# Design review: a minibinder for a Lentibacter AsnC family regulator

The target is an AsnC family transcriptional regulator from Lentibacter.

Target sequence: MDRKVLRQLQRDCDISLDMLSLEIGLSRNACWRRIKHMQDAGLIRKRVALLDAPKLGLGLTVYIQVRAEKHAAGWSAAFARATRSIPEITGVFRMSGDLDYLIRAHVADMAGYDRLYQKMIAEVSMADVSASFVMESIKDTTELPI

Starting binder sequence: QAEIITAIYDLALEVKERYNSPLAINFRHNKDGKMEATIRTISGRYKVRIYVNERTGAIRIEEEEN

Modelled complex:
């Protein structure tokens, strides 16, 4: 079943077709065709390595809530452009409600957070910014429950 | 401003050890150049609010211990 292939690939995308064939109970060619089909259909978005941010000097994760400046025309477009250009930002989401945004970022330390904040306010006017820091990561997985 | 933010985070680490409790830490910035930092123990035994005027450097602290 395609879900069985997807579950395996989420856990180890470097698995050989020989090993996948054994795990799934399909021929190597059948496994290859199912993977290709799922890639073409967009079910497999990308194959990438997952990195350890603390070991790479980016051990401070911050979540930033931003409220839009109510009177600024074009604010949303400027905000989107600014946040896309800042590599420390790894996620930007428009939350339900009054156009509040949630930003996820990875920085080295508090000086890194301050530099990120200064970059944002240099590009867009923000009425209210609230930053919360991850003190402990209890669960953080990319695996979908399929 | 990095210096003030770093000092507040360092205080939070001291609070965590002193009360042996998980913490909540939040920094709130507004466009008027004012920042409010909140450190509280999840146990509820300690809370501090730190008000910073980023333009003048003035600092006001409100502590609460139970």
């Amino acid at each position: 079943m395609d879900r069985k292939v997807l579950r395996q690939l989420q856990r180890d995308c470097d698995i050989s077709l020989d090993m996948l064939s054994l795990e799934i109970g399909l021929s190597r060619n059948a496994c290859w065709r199912r993977i290709k089909h799922m890639q073409d259909a967009g079910l497999i978005r990308k194959r990438v390595a997952l990195l350890d941010a603390p070991k790479l000097g980016l051990g401070l994760t911050v979540y930033i809530q931003v409220r839009a400046e109510k009177h600024a025309a074009g604010w949303s477009a400027a905000f989107a452009r600014a946040t896309r250009s800042i590599p420390e930002i790894t996620g930007v989401f428009r939350m339900s409600g009054d156009l509040d945004y949630l930003i996820r970022a990875h920085v080295a330390d508090m000086a890194g957070y301050d530099r990120l904040y200064q970059k944002m306010i240099a590009e867009v006017s923000m009425a209210d910014v609230s930053a919360s820091f991850v003190m402990e990561s209890i669960k953080d997985t990319t695996e979908l429950p399929i | 401003q990095a210096e003030i933010i770093t000092a507040i985070y360092d205080l939070a680490l001291e609070v965590k050890e002193r009360y042996n409790s998980p913490l909540a830490i939040n920094f709130r910035h507004n466009k008027d150049g004012k920042m409010e930092a909140t450190i509280r123990t999840i146990s509820g035994r300690y809370k501090v609010r730190i008000y910073v005027n980023e333009r003048t450097g003035a600092i006001r602290i409100e502590e609460e211990e139970n």

All structures and binding outcomes here are computed predictions, not measurements.

## Q1M/A2K/R28Y

Carrying Q1M/A2K/R28Y, the binder is predicted to bind about as well as the starting design, which remains the reference, the best design so far. On the binder's first strand, R28 forms a salt bridge with target D128, and tyrosine replaces it with a hydrogen bond. K2 largely loses the alanine's contact with target A111 and D114, while position 1 stays peripheral. Binder K31 trades a salt bridge with target E69 for a backbone hydrogen bond with A127. These gains and losses may cancel.

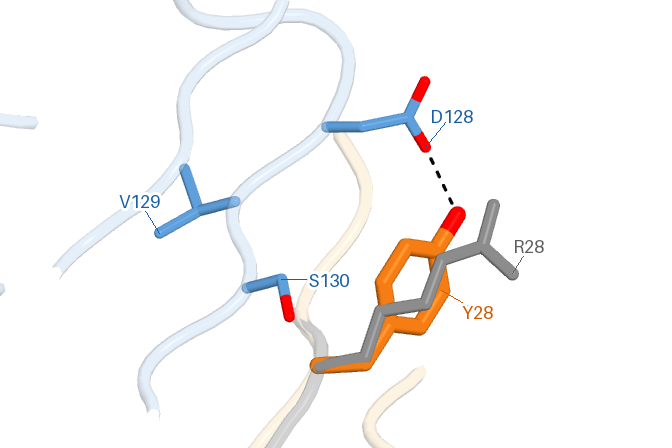
R28Y beside target D128, V129 and S130, with the old side chain in gray, the new one in orange and target residues in blue. These views use one predicted model apiece and draw its polar contacts as dashes; the text follows the consensus of the predictions, so the two can differ.

## R28P/N30M

Following R28P/N30M, the complex is predicted to be less stable, and the edits are dropped. The variant has no reliable modelled placement, so only the old contacts offer clues: binder R28 pairs with target D128, while N30 just grazes target A127. Proline removes the charge and fits poorly within a strand, making it a plausible cause, though the two edits are not separated.

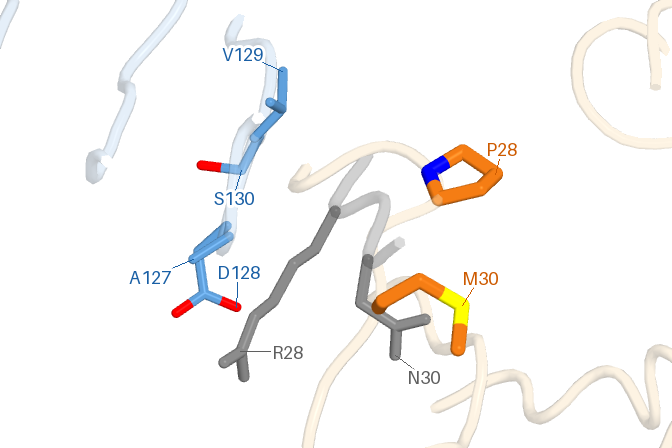
R28P/N30M alongside target A127, D128, V129 and S130.

## I5L

After I5L, the binder is expected to gain affinity, and this variant becomes the reference. Position 5, on the binder's first helix, rests against M110 and D114 of a target helix. Leucine keeps both contacts and reaches target Y113, which binder F27 now meets too. The two side chains are equal in size but branch differently, so the gain probably reflects a better fit, perhaps helped by leucine's preference for helices.

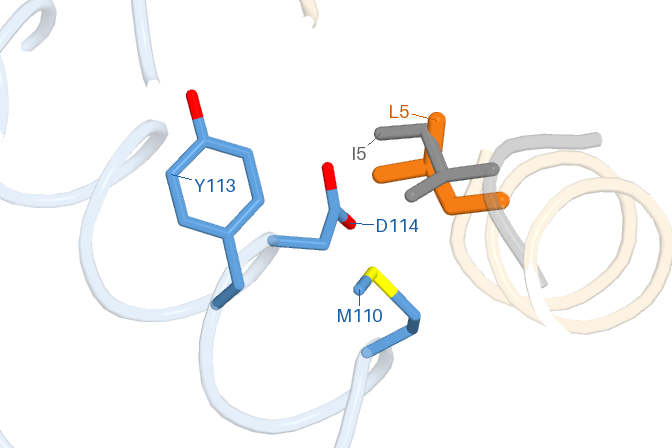
I5L with target M110, Y113 and D114.

## E54Y

Carrying E54Y, the binder is unchanged in predicted binding, and the reference stands. E54 lies in a binder loop and only brushes target Y117, and the tyrosine finds no lasting partner. Binder A2 gains contact with target D114 without evident benefit. An aromatic ring seems to offer little this far out on the rim.

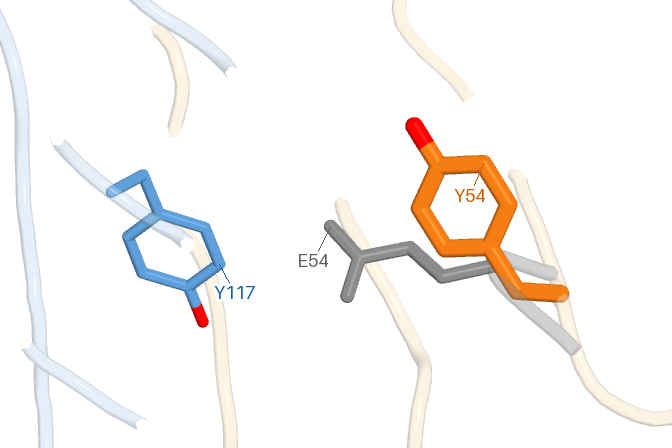
E54Y with target Y117.

## L23V/H29R

Following L23V/H29R, the modelled complex is more stable, and both edits enter the reference. On the binder's first strand, H29 hydrogen-bonds to target Y113 and lies against Y113, Y117 and V129. Arginine keeps the Y117 contact and the backbone hydrogen bond to V129, and adds a salt bridge to target D114. Both it and binder F27 lose contact with Y113.

Binder position 23 only skims target M135 before and after, although binder Y9 now settles against that methionine. The new charge pair is an attractive explanation, since arginine can lie along an aromatic ring while reaching an acid, but L23V may contribute too.

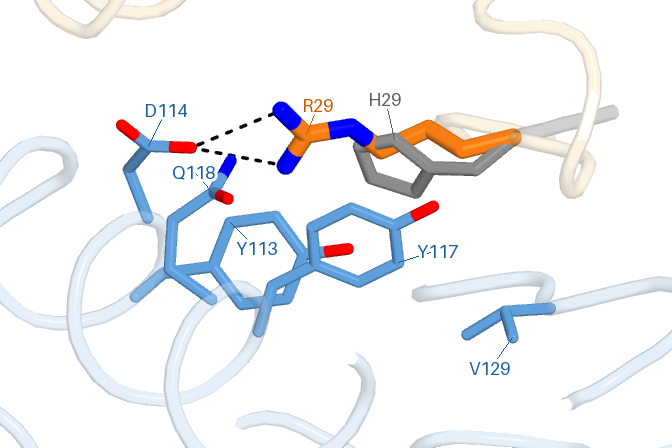
H29R among target Y113, D114, Y117, Q118 and V129.

## F27I

After F27I, the binder shows a predicted gain in affinity, and the edit is carried forward. Either residue at this strand position touches target M110 and F133 and makes a backbone hydrogen bond with A131. The only contact change is that binder Y9 leaves target L60, so the contacts do not explain the gain. Isoleucine's beta-branched shape favors strands and may steady this one while keeping it hydrophobic.

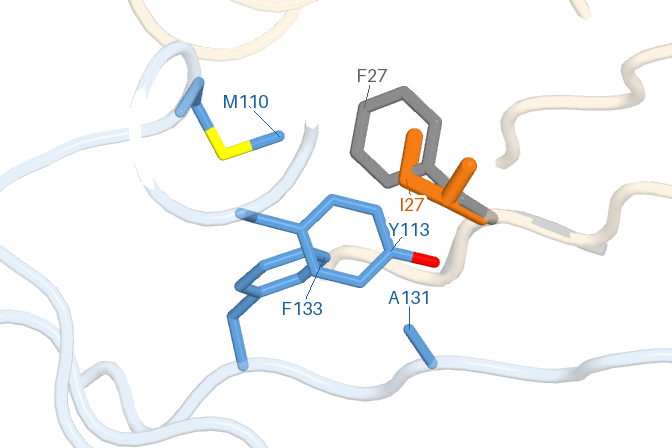
F27I with target M110, Y113, A131 and F133.

## I27K

Carrying I27K, the binder is predicted to be severely impaired, so I27 stays. No dependable bound arrangement emerges for the variant. In the reference geometry, lysine would bring a charge against the nonpolar side chains of target M110 and F133, and the cost of burying it is the likely problem.

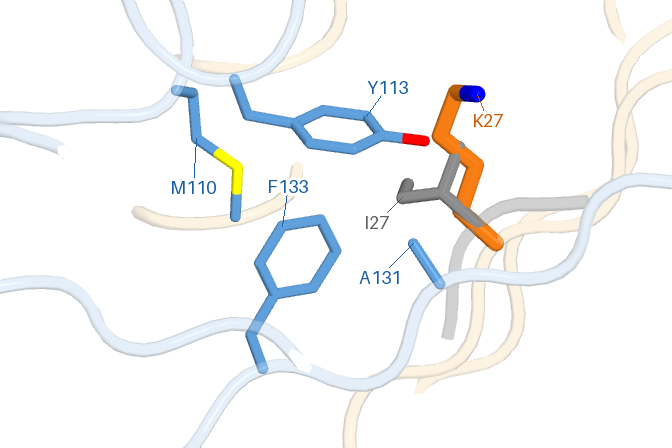
I27K with target M110, Y113, A131 and F133.

## I25L/N30S/S43D

Following I25L/N30S/S43D, the complex is computed to be about equally stable, and the reference is unchanged. On the binder strand, L25 keeps the contacts with target F133 and M135 and adds a backbone hydrogen bond to F133. Binder position 30 remains marginal, and loop position 43 stays out of steady contact.

Binder Y9, V23 and R29 also gain contacts with target L60, M135 and Y113, respectively. Either these additions are worth little or another effect of the edits offsets them.

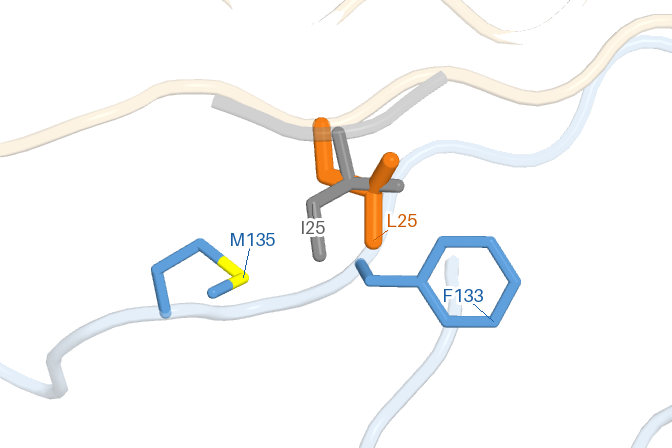
I25L beside target F133 and M135.

## L5G/R29S/K31Y

After L5G/R29S/K31Y, a large loss in affinity is expected, and none of the edits is kept. Glycine gives up nearly all of the leucine's contact with target M110 and D114, and may loosen the binder helix. S29 retains the backbone bond to target V129 and the contact with Y117, but loses the D114 salt bridge. In the binder loop, Y31 exchanges a salt bridge with target E69 for contact with M126, while staying against A127. Each edit removes something, so the loss cannot be assigned to one.

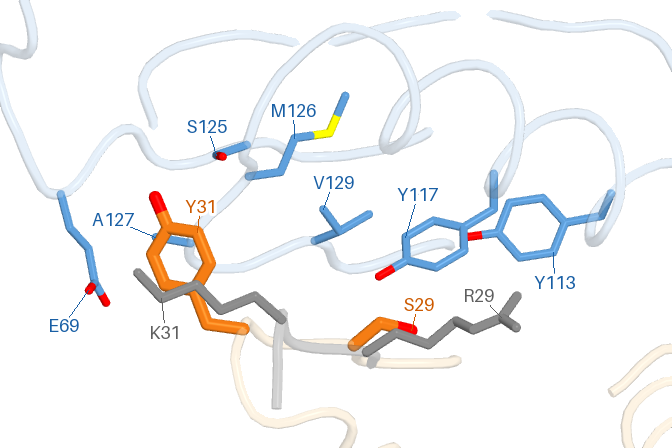
R29S/K31Y with target E69, Y113, Y117, S125, M126, A127 and V129.

## L5R/I25V/R29M

Carrying L5R/I25V/R29M, the binder is far weaker in predicted binding, and the variant is set aside. M29 still lies against target Y117 but cannot form a salt bridge with D114, which pairs with binder R5 instead. V25 keeps the contacts with target F133 and M135 and adds the backbone bond to F133.

A salt bridge to D114 is therefore not sufficient. Supplying it from position 5 may put charge too close to target M110, although the other two edits could share the blame.

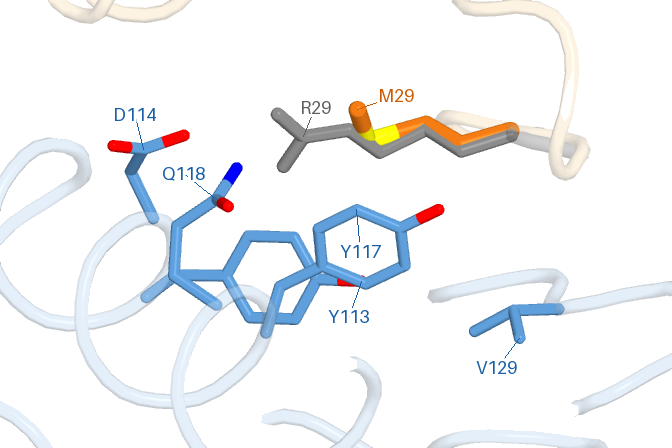
R29M among target Y113, D114, Y117, Q118 and V129.

## L5Q

Following L5Q, the modelled complex is less stable, and leucine is retained. Glutamine still touches target M110 and hydrogen-bonds to D114, while binder R28 gains contact with target D128. This single edit suggests that a hydrogen bond from position 5 does not repay the loss of leucine's nonpolar surface.

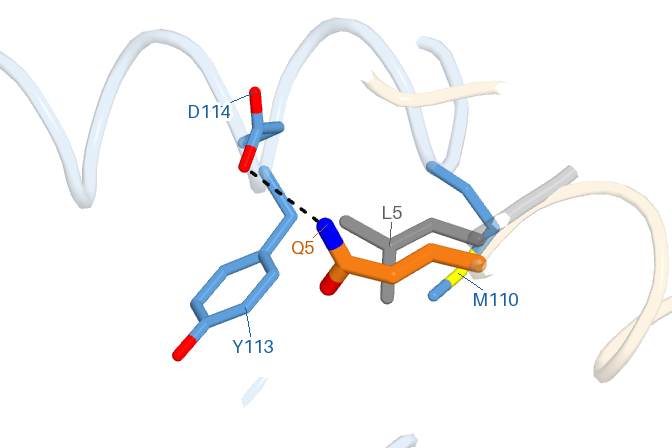
L5Q with target M110, Y113 and D114.

## N30V

After N30V, predicted affinity is on a par with the reference, and the edit is not adopted. Where the asparagine only grazes target Y117 and A127, valine rests against D128, and binder K31 gains a backbone bond to A127. Meanwhile, target S130 loses its hydrogen bond with binder N26 and its contact with R28. Contact seems to shift along the strand without net benefit.

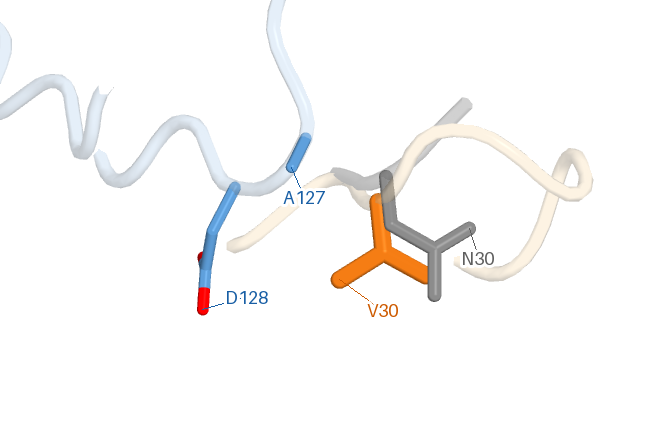
N30V beside target A127 and D128.

## I25S/N26T

Carrying I25S/N26T, the binder is predicted to bind less well, and the reference holds. S25 makes a backbone bond to target F133 but loses the isoleucine's hydrophobic contact with F133 and M135. Binder N26 hydrogen-bonds to target S130, S132 and the backbone of A131, whereas the shorter threonine keeps only S132. Either loss could account for the result.

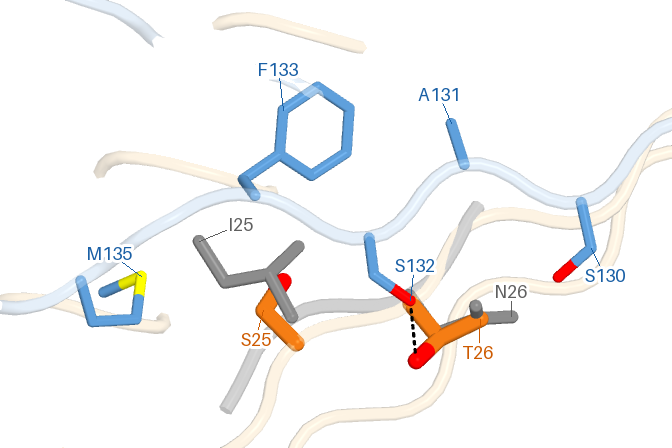
I25S/N26T with target S130, A131, S132, F133 and M135.

## L5Q/I27V/R28I

Following L5Q/I27V/R28I, the complex is predicted to be much less stable, and the edits are discarded. Q5 again hydrogen-bonds to target D114. V27 keeps the backbone bond to target A131 and the contact with F133 but no longer reaches M110. I28 stays against target S130 and forfeits the D128 salt bridge. The loss exceeds that of L5Q alone, suggesting an added cost from one or both strand edits.

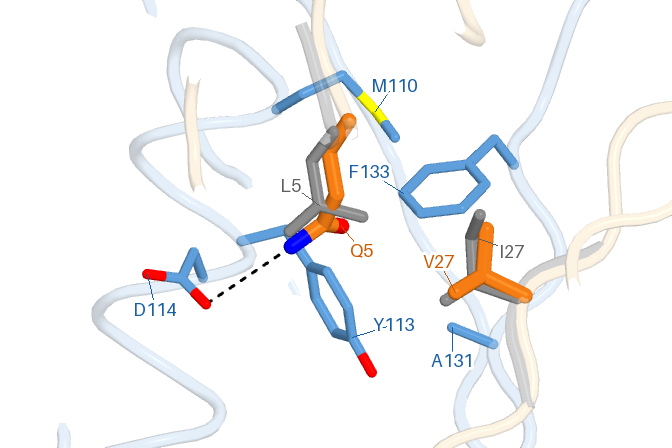
L5Q/I27V with target M110, Y113, D114, A131 and F133.

## Q1S/I25L/N30K

After Q1S/I25L/N30K, the binder is expected to gain affinity, and this variant becomes the reference. L25 again adds the backbone bond to target F133 while touching F133 and M135. Binder Y9 gains target L60, R29 gains Y113, and R28 shifts its close contact from S130 to D128. Binder S1 and K30 remain at the fringe.

Similar contacts appear with I25L/N30S/S43D without a predicted gain, so I25L cannot simply take the credit. K30 lies near target D128 and may add a loose electrostatic attraction, but no salt bridge is modelled.

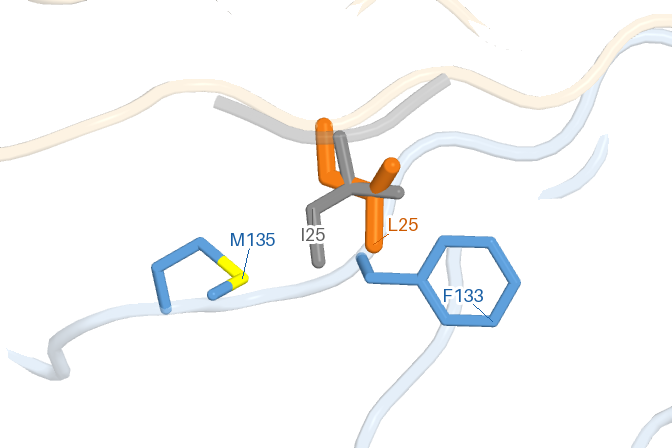
I25L with target F133 and M135.

## L5K

Carrying L5K, the binder is impaired in predicted binding, so L5 stays. Lysine touches target M110 and forms a salt bridge with D114, but loses the leucine's contact with Y113. Binder E54 also ends up near the like charge of target D114. As with glutamine, a polar interaction appears to be a poor trade for hydrophobic fit.

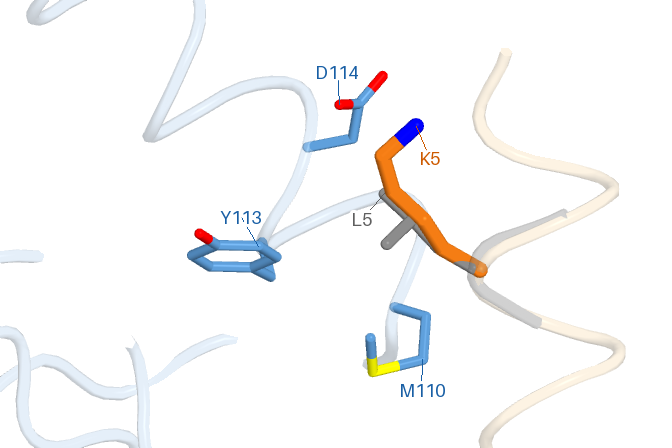
L5K with target M110, Y113 and D114.

## T38I

Following T38I, the modelled complex is about as stable as before, and the reference is kept. Position 38 sits on the binder's second strand, where neither residue makes sustained contact with the target, consistent with the neutral result.

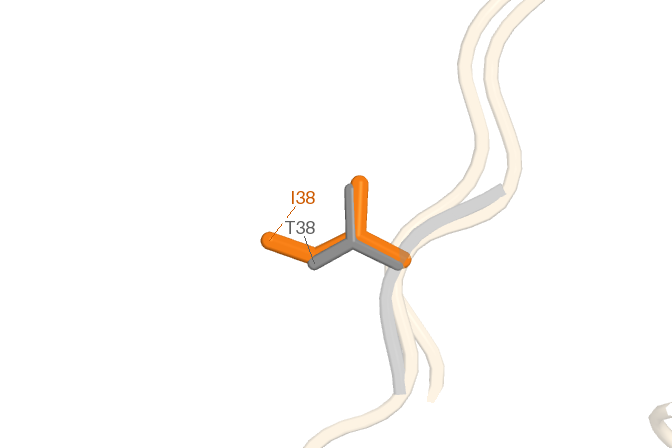
T38I, with no target residue close enough to be drawn.

## Q1S/I5L/L23V/I25L/F27I/H29R/N30K

The best design overall combines these edits. It has a confidently modelled interface and is predicted to bind far better than the starting design.

Final binder sequence: SAEILTAIYDLALEVKERYNSPVALNIRRKKDGKMEATIRTISGRYKVRIYVNERTGAIRIEEEEN

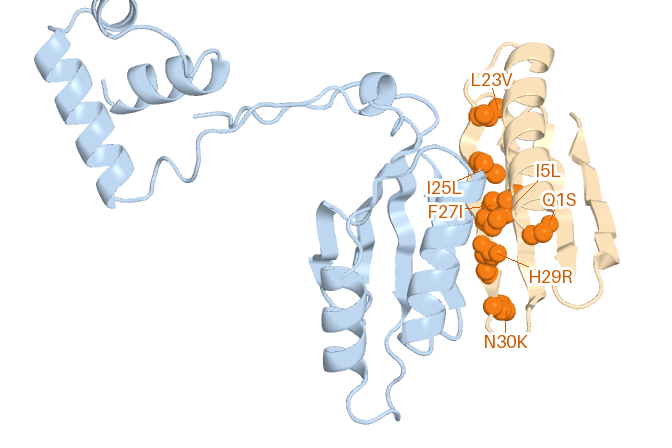
The final complex, with the target in pale blue, the binder in pale orange and side chains that differ from the start as orange spheres.

The predictions favor a binder that pairs its backbone with target F133, A131, V129 and A127, here through positions 25, 27, 29 and 31. Hydrophobic side chains cover the adjoining surface. Binder L5 meets target M110 and Y113, I27 meets F133, and L25 meets F133 and M135, with binder Y9 and V23 completing the patch. Leucine at 5 and isoleucine at 27 have the clearest support, because single edits isolate them.

The favored polar residues are asparagine at binder 26 for target S130 and S132, arginine at 29 for D114 and Y117, and a partner for D128 at 28, where arginine serves and tyrosine appears tolerated. These preferences rest on combined edits and are less certain. Binder positions 1, 30, 38, 43 and 54 seem comparatively permissive.

The predictions argue against polar or charged residues at binder position 5, even when they engage target D114, and strongly against lysine at 27. More tentatively, they disfavor glycine in the helix, proline in the pairing strand, and replacements at 25 through 29 that give up hydrophobic contact or polar partners.